The target is non-specific lipid-transfer protein 3 from Brassica napus, a member of a family of small, disulfide-rich plant proteins.

Target sequence: ALSCGTVSGNLAACIGYLTQNGPVPTACCSGVTSLNNMARTTPDRQQACRCLVGAANALPTINVARAAGLPKACGVNIPYKISKTTNCNSVK

The binder is a 116-residue nanobody that starts as: QLQLVESGGGLVQAGGSMRLSCAASGSVSDEYAGWHRQAPGKQRELVAAIILEGIYYDDSVKGRFTISRDNTKNTVYLQMNSLKVEDTAVYYCARPSGSDLSKHYWGQGTQVTVSS

Structure prediction before any mutation:
């Protein structure tokens, strides 16, 4: 099963982009790709979603628009947007 | 009532070291903590954060600053080494509520001044 520790570890390089100005780091996009490849089942994707929503809520300075656009910026097709209020039970 | 109290700031020579502490008096998340700083005329920026098992550092401080925590004392630390004049700022800690991650508490800030 996918843990929130694994999720946060893969996306740690993205935090600067999500909370400040600047370009998306290469390490951030590598982490996004890796996490996408790990989340193979609907339960895995729902779990990753819950971890990301939790992290988004825990960071007071997060830019929600940058978070929502990060998959596209990294060339990863994710059919839903991460926000502080995303319904992770609806993720397929 | 939850309060976060930063301490440890002050005046230090460039190249020096300083450790900041952030003690919480109530229920805060053990899994999330962050240090921010605000230099004069600039926006508050995230410097370092603990996010579950992940740790983030801003590129400007990576290799010089270390965030850590002591959950038995409900305290988060920022060890700052090889300080530079550009590190001069008010440093703030932020921690989410232990019961509601969307609710954040901020300390009053501690001034760090690095002289050349």
């Amino acid at each position: 099963a996918l843990s929130c520790g694994t999720v946060s570890g893969n996306l740690a390089a993205c935090i600067g982009y999500l909370t400040q100005n600047g370009p998306v780091p290469t390490a951030c996009c590598s982490g996004v790709t890796s996490l996408n490849n790990m989340a193979r089942t609907t339960p895995d994707r729902q779990q990753a979603c819950r971890c990301l929503v939790g992290a988004a809520n825990a960071l007071p300075t997060i830019n929600v628009a940058r978070a929502a656009g990060l998959p596209k910026a990294c060339g990863v097709n994710i059919p839903y947007k991460i926000s502080k209020t995303t319904n992770c039970n609806s993720v397929k | 009532q939850l309060q976060l109290v930063e301490s440890g700031g002050g005046l230090v020579q460039a190249g020096g070291s300083m450790r900041l502490s952030c003690a919480a008096s109530g229920s805060v998340s053990d899994e999330y903590a962050g240090w921010h700083r605000q230099a004069p005329g600039k926006q508050r920026e995230l410097v370092a954060a603990i996010i579950l098992e992940g740790i983030y550092y801003d590129d400007s401080v990576k290799g010089r600053f270390t965030i850590s925590r002591d959950n038995t004392k409900n305290t988060v630390y920022l060890q700052m080494n090889s300080l530079k004049v550009e590190d001069t700022a008010v440093y703030y800690c932020a921690r989410p509520s232990g019961s509601d991650l969307s609710k954040h508490y901020w300390g009053q800030g501690t001034q760090v001044t690095v002289s050349s």

The site spans two mostly helical stretches of the target, one from S3 to Q20 and the other from C51 to P60. Both are rich in small residues such as glycine and alanine. Numbering runs sequentially along each chain and follows no antibody scheme. Every structure and outcome here comes from computation, with nothing measured at the bench. Each variant is built on the baseline, the best design so far, and compared with it.

The first variant is I51L/G54A, in CDR2. Binder I51 rests against target I15, A55 and L59 and makes a backbone hydrogen bond to target S8, which binder G54 only grazes. The pair ranks far better and becomes the baseline. L51 keeps the same partners, while A54 meets target S8 and A12, and binder Y32 gains target L59 and P60. A closer fit is plausible, but this variant alone cannot say which edit is responsible.

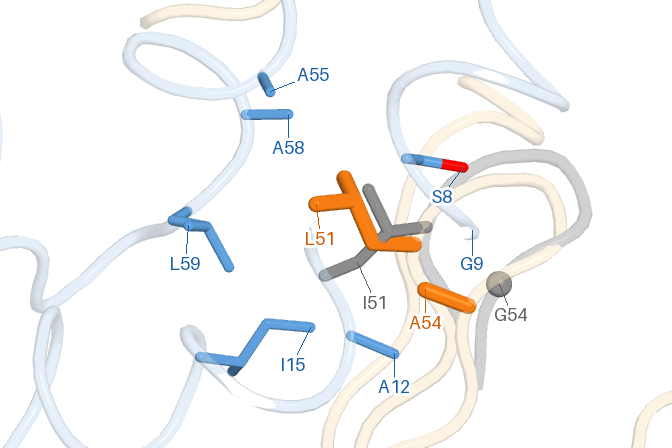
I51L/G54A near target S8, A12, I15, A55 and L59, with old side chains in gray, new ones in orange and target residues in blue. The close-ups each come from a single predicted structure, whose polar contacts are dashed; the discussion ignores those that don't recur across predictions.

In E53H/H104F, binder E53 starts out touching target G5 and S8, while binder H104 lies against target A58 and P60 and hydrogen-bonds to the A58 backbone. Predicted binding is greatly reduced. H53 keeps only target G5, and F104 covers target N57 through P60 but cannot make the hydrogen bond. Lost polar contacts at either position could be the cost.

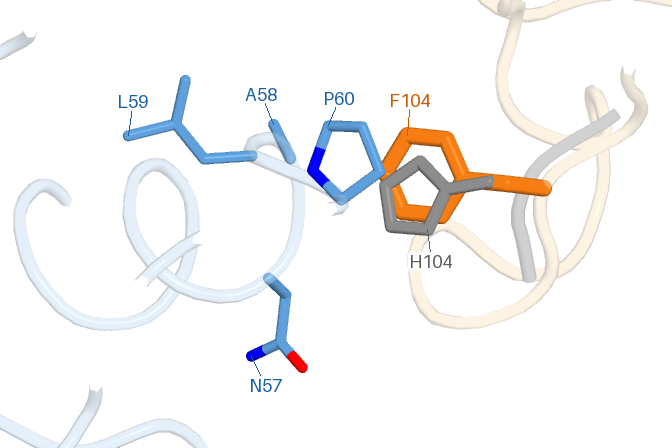
H104F beside target N57, A58, L59 and P60.

Y56Q replaces a CDR2 tyrosine that lies over target I15 and G16 and hydrogen-bonds to target Q20. It underperforms in silico by a wide margin. Glutamine retains just the I15 contact. A glycine leaves a helix surface exposed, and a flat ring probably covers that patch better than a thin, flexible chain.

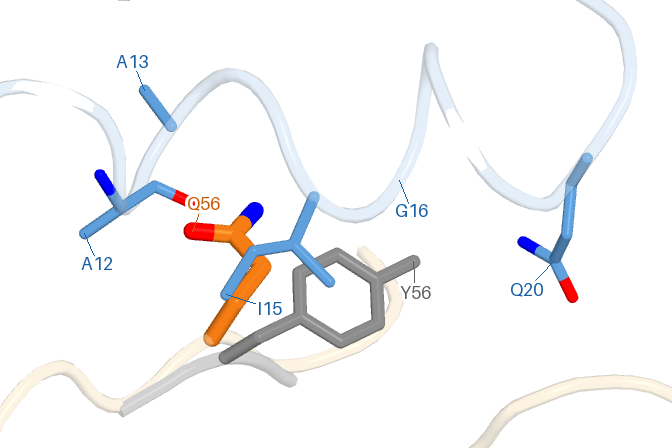
Y56Q with target I15, G16 and Q20.

Y32F/E53H removes the hydroxyl from a CDR1 ring that touches target A58, L59 and P60, and changes the glutamate beside target G5 and S8. The variant ranks worse. F32 holds the same partners, whereas H53 hardly reaches the target and loses the backbone hydrogen bond to S8. That casts suspicion on the histidine, though the edits are not separated.

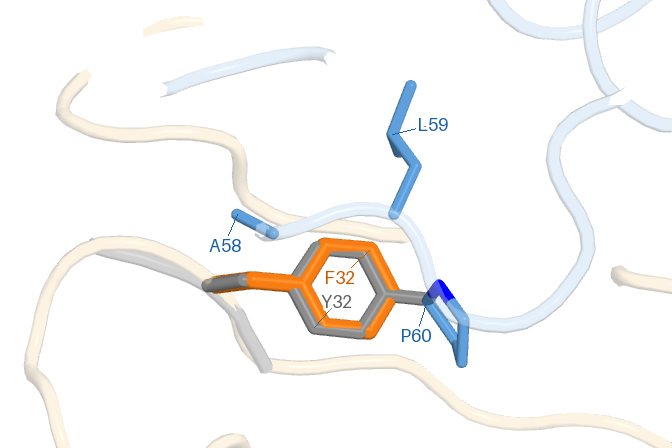
Y32F against target A58, L59 and P60.

G98S alters a CDR3 residue with no lasting target contact. Predicted binding is essentially unchanged, and the baseline stays. Serine finds no steady partner either, which likely explains the indifference.

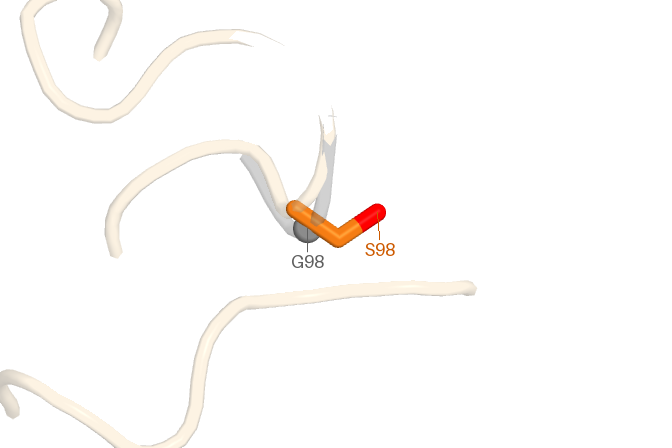
G98S, with no target residue near enough to be drawn.

L51I restores the original isoleucine where leucine touches target I15, A55 and L59, leaving binder A54 in place. This is expected to reduce affinity sharply. I51 misses target A55, and binder Y32 slips off target L59 and P60. The two side chains are isomers, so shape appears to matter: leucine branches farther from the backbone and may fit better between the target helices.

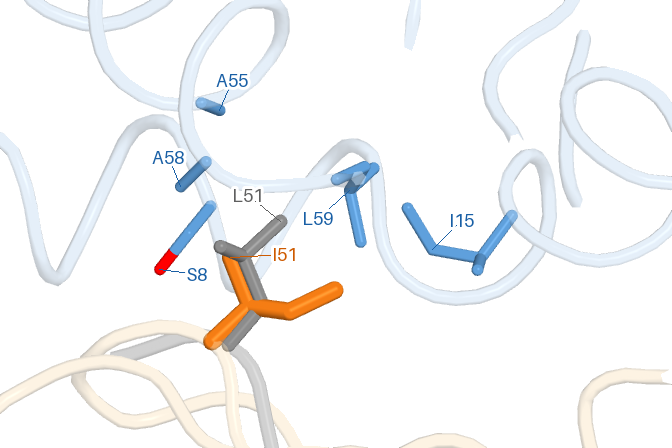
L51I among target S8, I15, A55 and L59.

Y32I puts a branched aliphatic chain in place of the ring on target A58, L59 and P60. It ranks far worse. No reliable bound arrangement emerges, so there are no new contacts to interpret. The broad ring may be needed to seat the nanobody.

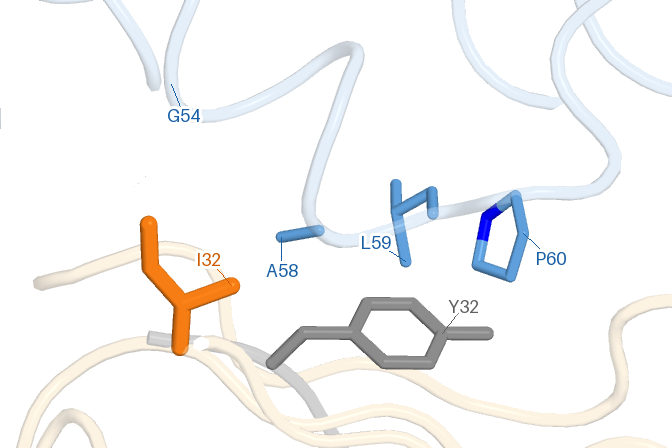
Y32I with target G54, A58, L59 and P60.

A54G takes away the binder methyl group that touches target S8 and A12. It slightly outperforms the baseline in silico and is carried forward. The restored glycine only brushes the helix, while binder L51 now presses on target S8 and binder E31 reaches target A58. Less bulk may let the loop settle. The design now differs from the start by I51L alone, which credits the earlier gain to leucine.

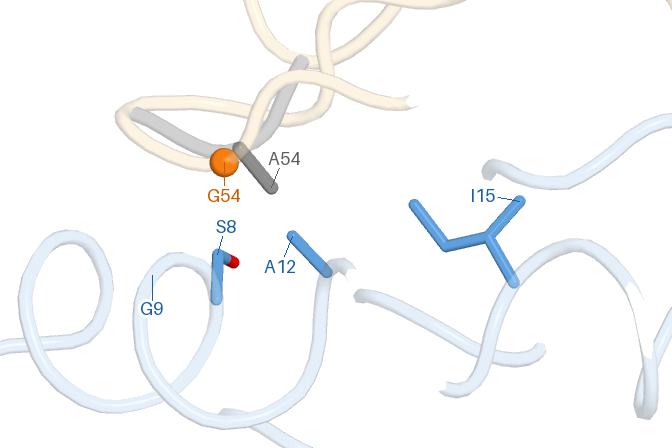
A54G facing target S8, G9 and A12.

L52G removes a CDR2 side chain that leans on target C4 and G5. Predicted binding is slightly improved, making this the new baseline. G52 itself makes little contact, but binder E53 gains a backbone-to-backbone hydrogen bond with target G5, binder E31 bonds to target S8, and binder L51 reaches target L11. Glycine's small size and flexibility probably let its neighbors approach more closely.

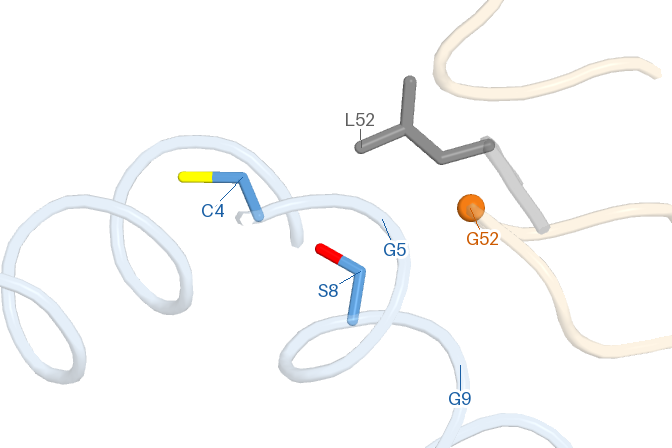
L52G next to target C4, G5, S8 and G9.

E31Y exchanges the CDR1 glutamate that hydrogen-bonds to target S8 and touches target A58. The result ranks slightly worse. Tyrosine spreads across target C4, S8, G54, A55 and A58 and bonds to the backbone of target C51. However, the S8 hydrogen bond goes and binder L51 loses target A55, so the ring may be displacing useful contacts as it adds its own.

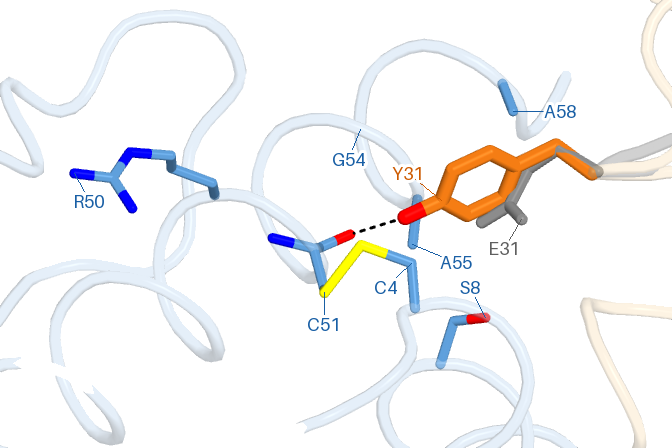
E31Y among target C4, S8, C51, G54, A55 and A58.

E53Q/L101V involves two loops: binder E53 hydrogen-bonds to target G5 and T6, and binder L101 covers target G54, N57 and A58. The pair is expected to reduce affinity a little. Q53 preserves both bonds, while V101 reaches only target A58. Valine's shorter reach is a reasonable explanation, although the lost charge at position 53 could also contribute.

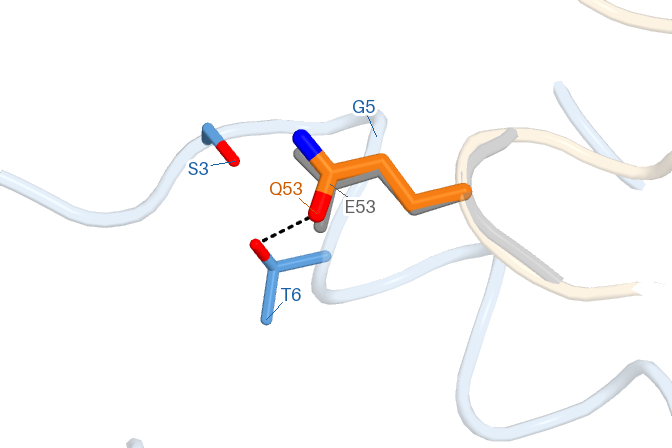
E53Q alongside target S3, G5 and T6.

P96N swaps a CDR3 proline resting on target A58. It ranks about level with the baseline and is not adopted. Asparagine keeps that contact and adds a hydrogen bond to the A58 backbone. Binder L51, L101 and H104 each give up some packing, perhaps canceling the benefit.

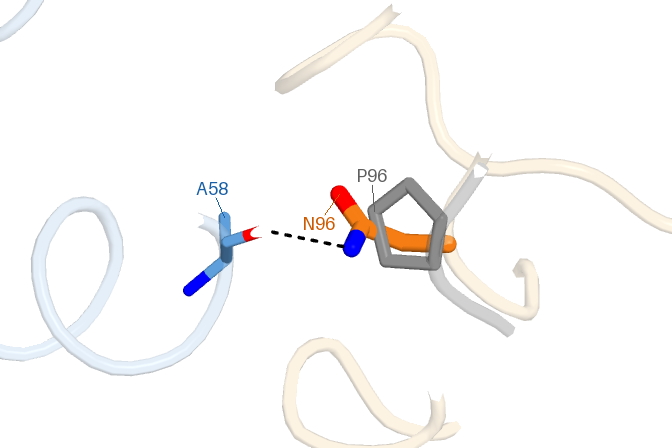
P96N beside target A58.

L51F enlarges the side chain nestled among target S8, L11, I15 and A55. Predicted binding drops steeply. Phenylalanine touches target S8, A12 and I15 but misses L11 and A55, and the nanobody shifts, taking binder E31 away from its partners. Together with L51I, this suggests a spot that selects for size and shape as well as hydrophobicity.

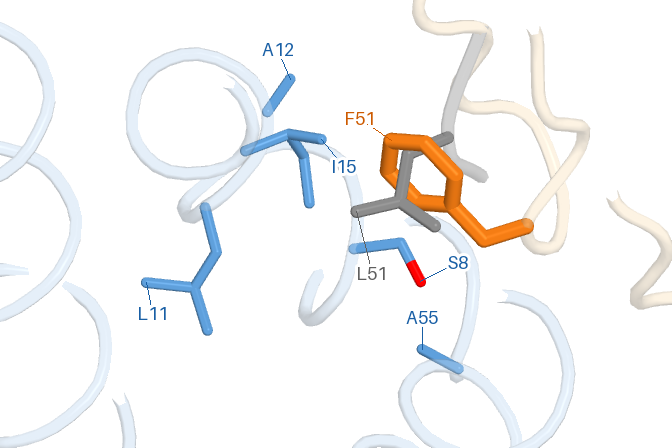
L51F among target S8, L11, A12, I15 and A55.

E31T/G54Y changes the glutamate on target S8 and A58 along with the binder glycine that skims target G9 and A12. The variant ranks far worse. T31 has almost no contact, and Y54 lies on target S8, G9 and A12 while binder L51 loses target S8, L11 and A55. The ring may prop CDR2 away from the surface, though either edit could carry the penalty.

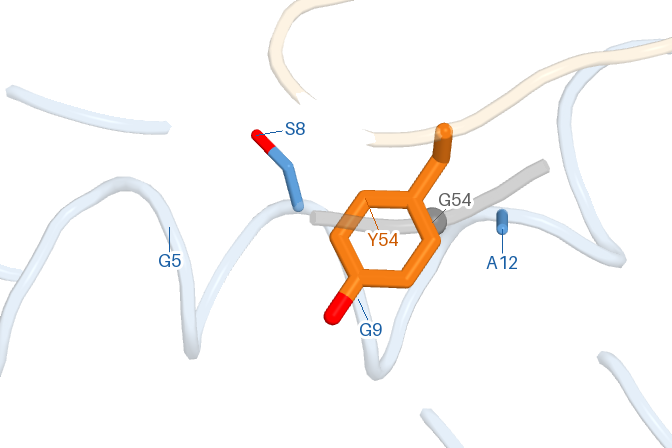
G54Y over target G5, S8, G9 and A12.

E31Y/L101S again replaces the glutamate on target S8 and A58, this time with a change to the leucine spanning target G54, N57 and A58. It underperforms in silico. Y31 makes the same broad contacts as before, but S101 scarcely reaches the leucine's partners. Since E31Y alone costs only a little, the lost leucine packing probably adds to the deficit.

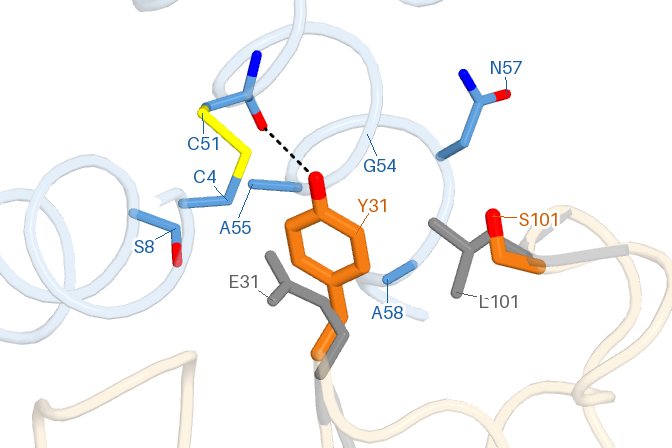
E31Y/L101S with target C4, S8, C51, G54, N57 and A58.

Y32W/D58Q alters the ring on target A58, L59 and P60, plus a binder aspartate in glancing contact with target Q20. A large reduction in affinity is expected. W32 moves toward target C4, S8, C51, G54 and A55, keeping A58 but leaving L59 and P60, and binder Q58 has no stable partner. The nanobody sits differently, plausibly to accommodate tryptophan, although that edit is not tested alone.

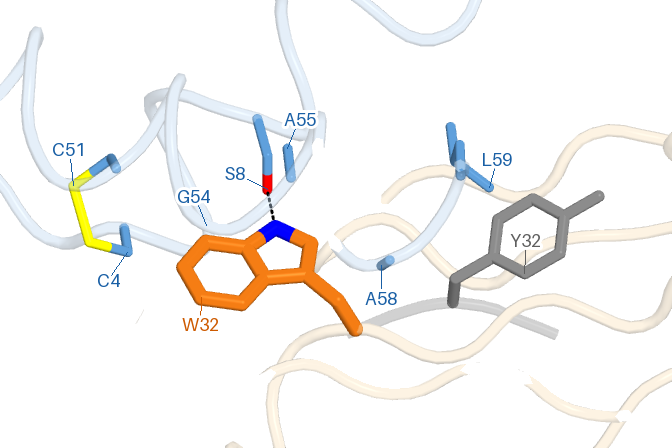
Y32W near target C4, S8, C51, A55 and A58.

L101Y brings an aromatic ring to the position covering target G54, N57 and A58. It ranks worse. Tyrosine touches the same residues, while neighboring binder S102 loses target N57. The extra bulk may disturb CDR3, but the contacts explain little here.

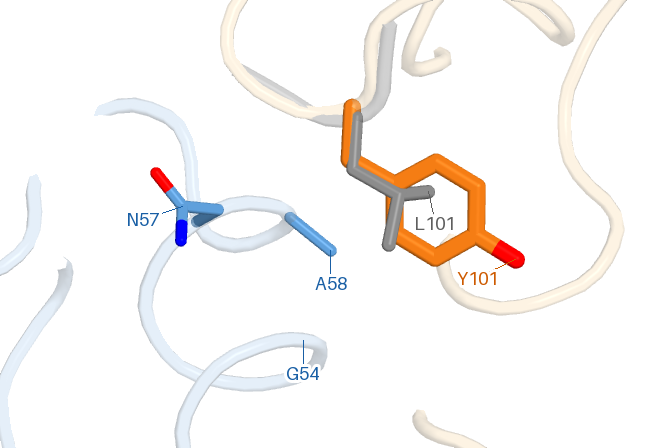
L101Y against target G54, N57 and A58.

H104N replaces the histidine that hydrogen-bonds to the backbone of target N57 and A58 and lies against target A58 and P60. Predicted binding is reduced. Asparagine keeps the A58 bond and the P60 contact but loses the rest, and binder L101 comes away from target N57 and A58. Histidine seems to suit this helix end because it offers both a ring for packing and nitrogens for hydrogen bonding.

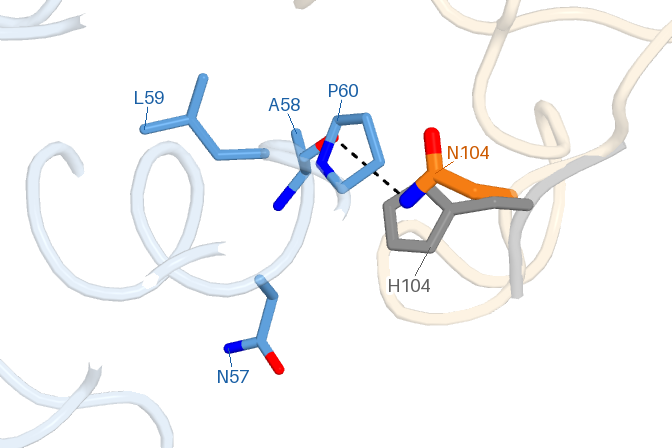
H104N beside target N57, A58, L59 and P60.

The best design overall carries I51L/L52G. It ranks far better than the start, and its interface is predicted with confidence.

Final sequence: QLQLVESGGGLVQAGGSMRLSCAASGSVSDEYAGWHRQAPGKQRELVAAILGEGIYYDDSVKGRFTISRDNTKNTVYLQMNSLKVEDTAVYYCARPSGSDLSKHYWGQGTQVTVSS

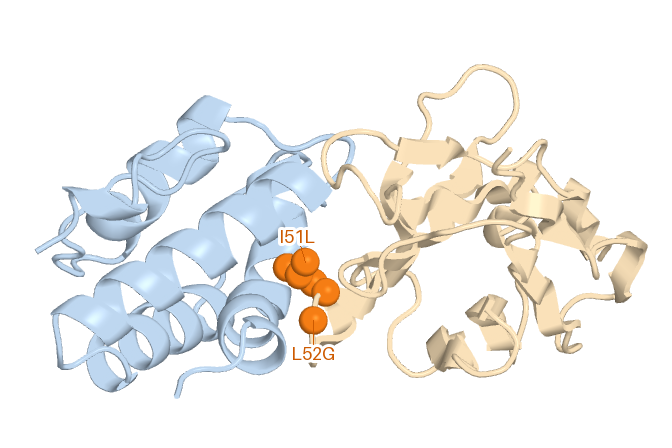
The final complex, with the target in pale blue, the binder in pale orange and the side chains that differ from the start as orange spheres.

The predictions favor a binder that sits close to this target's small helical residues. The clearest preference is leucine at binder position 51, fitted among target S8, L11, I15 and A55, where isoleucine and phenylalanine both fare far worse. Glycines at binder positions 52 and 54 each help slightly, apparently by giving CDR2 room, and binder E53 hydrogen-bonds to target G5 and T6.

Around that center, the predictions favor two binder tyrosines, Y32 on target A58, L59 and P60, and Y56 on target I15 and G16. In CDR3 they prefer a mid-sized hydrophobic leucine at 101 and a histidine at 104 that can bond to the target backbone. Binder E31, bonded to target S8, has a small edge over tyrosine, while the edits tried at binder positions 96 and 98 make little difference.

The changes to avoid are removing the rings at binder positions 32, 56 and 104, adding bulk at 51, 54 or 101, and probably enlarging 32 or shortening 101. In these models, a larger side chain often touches more of the target yet ranks lower, as its neighbors lose contacts of their own.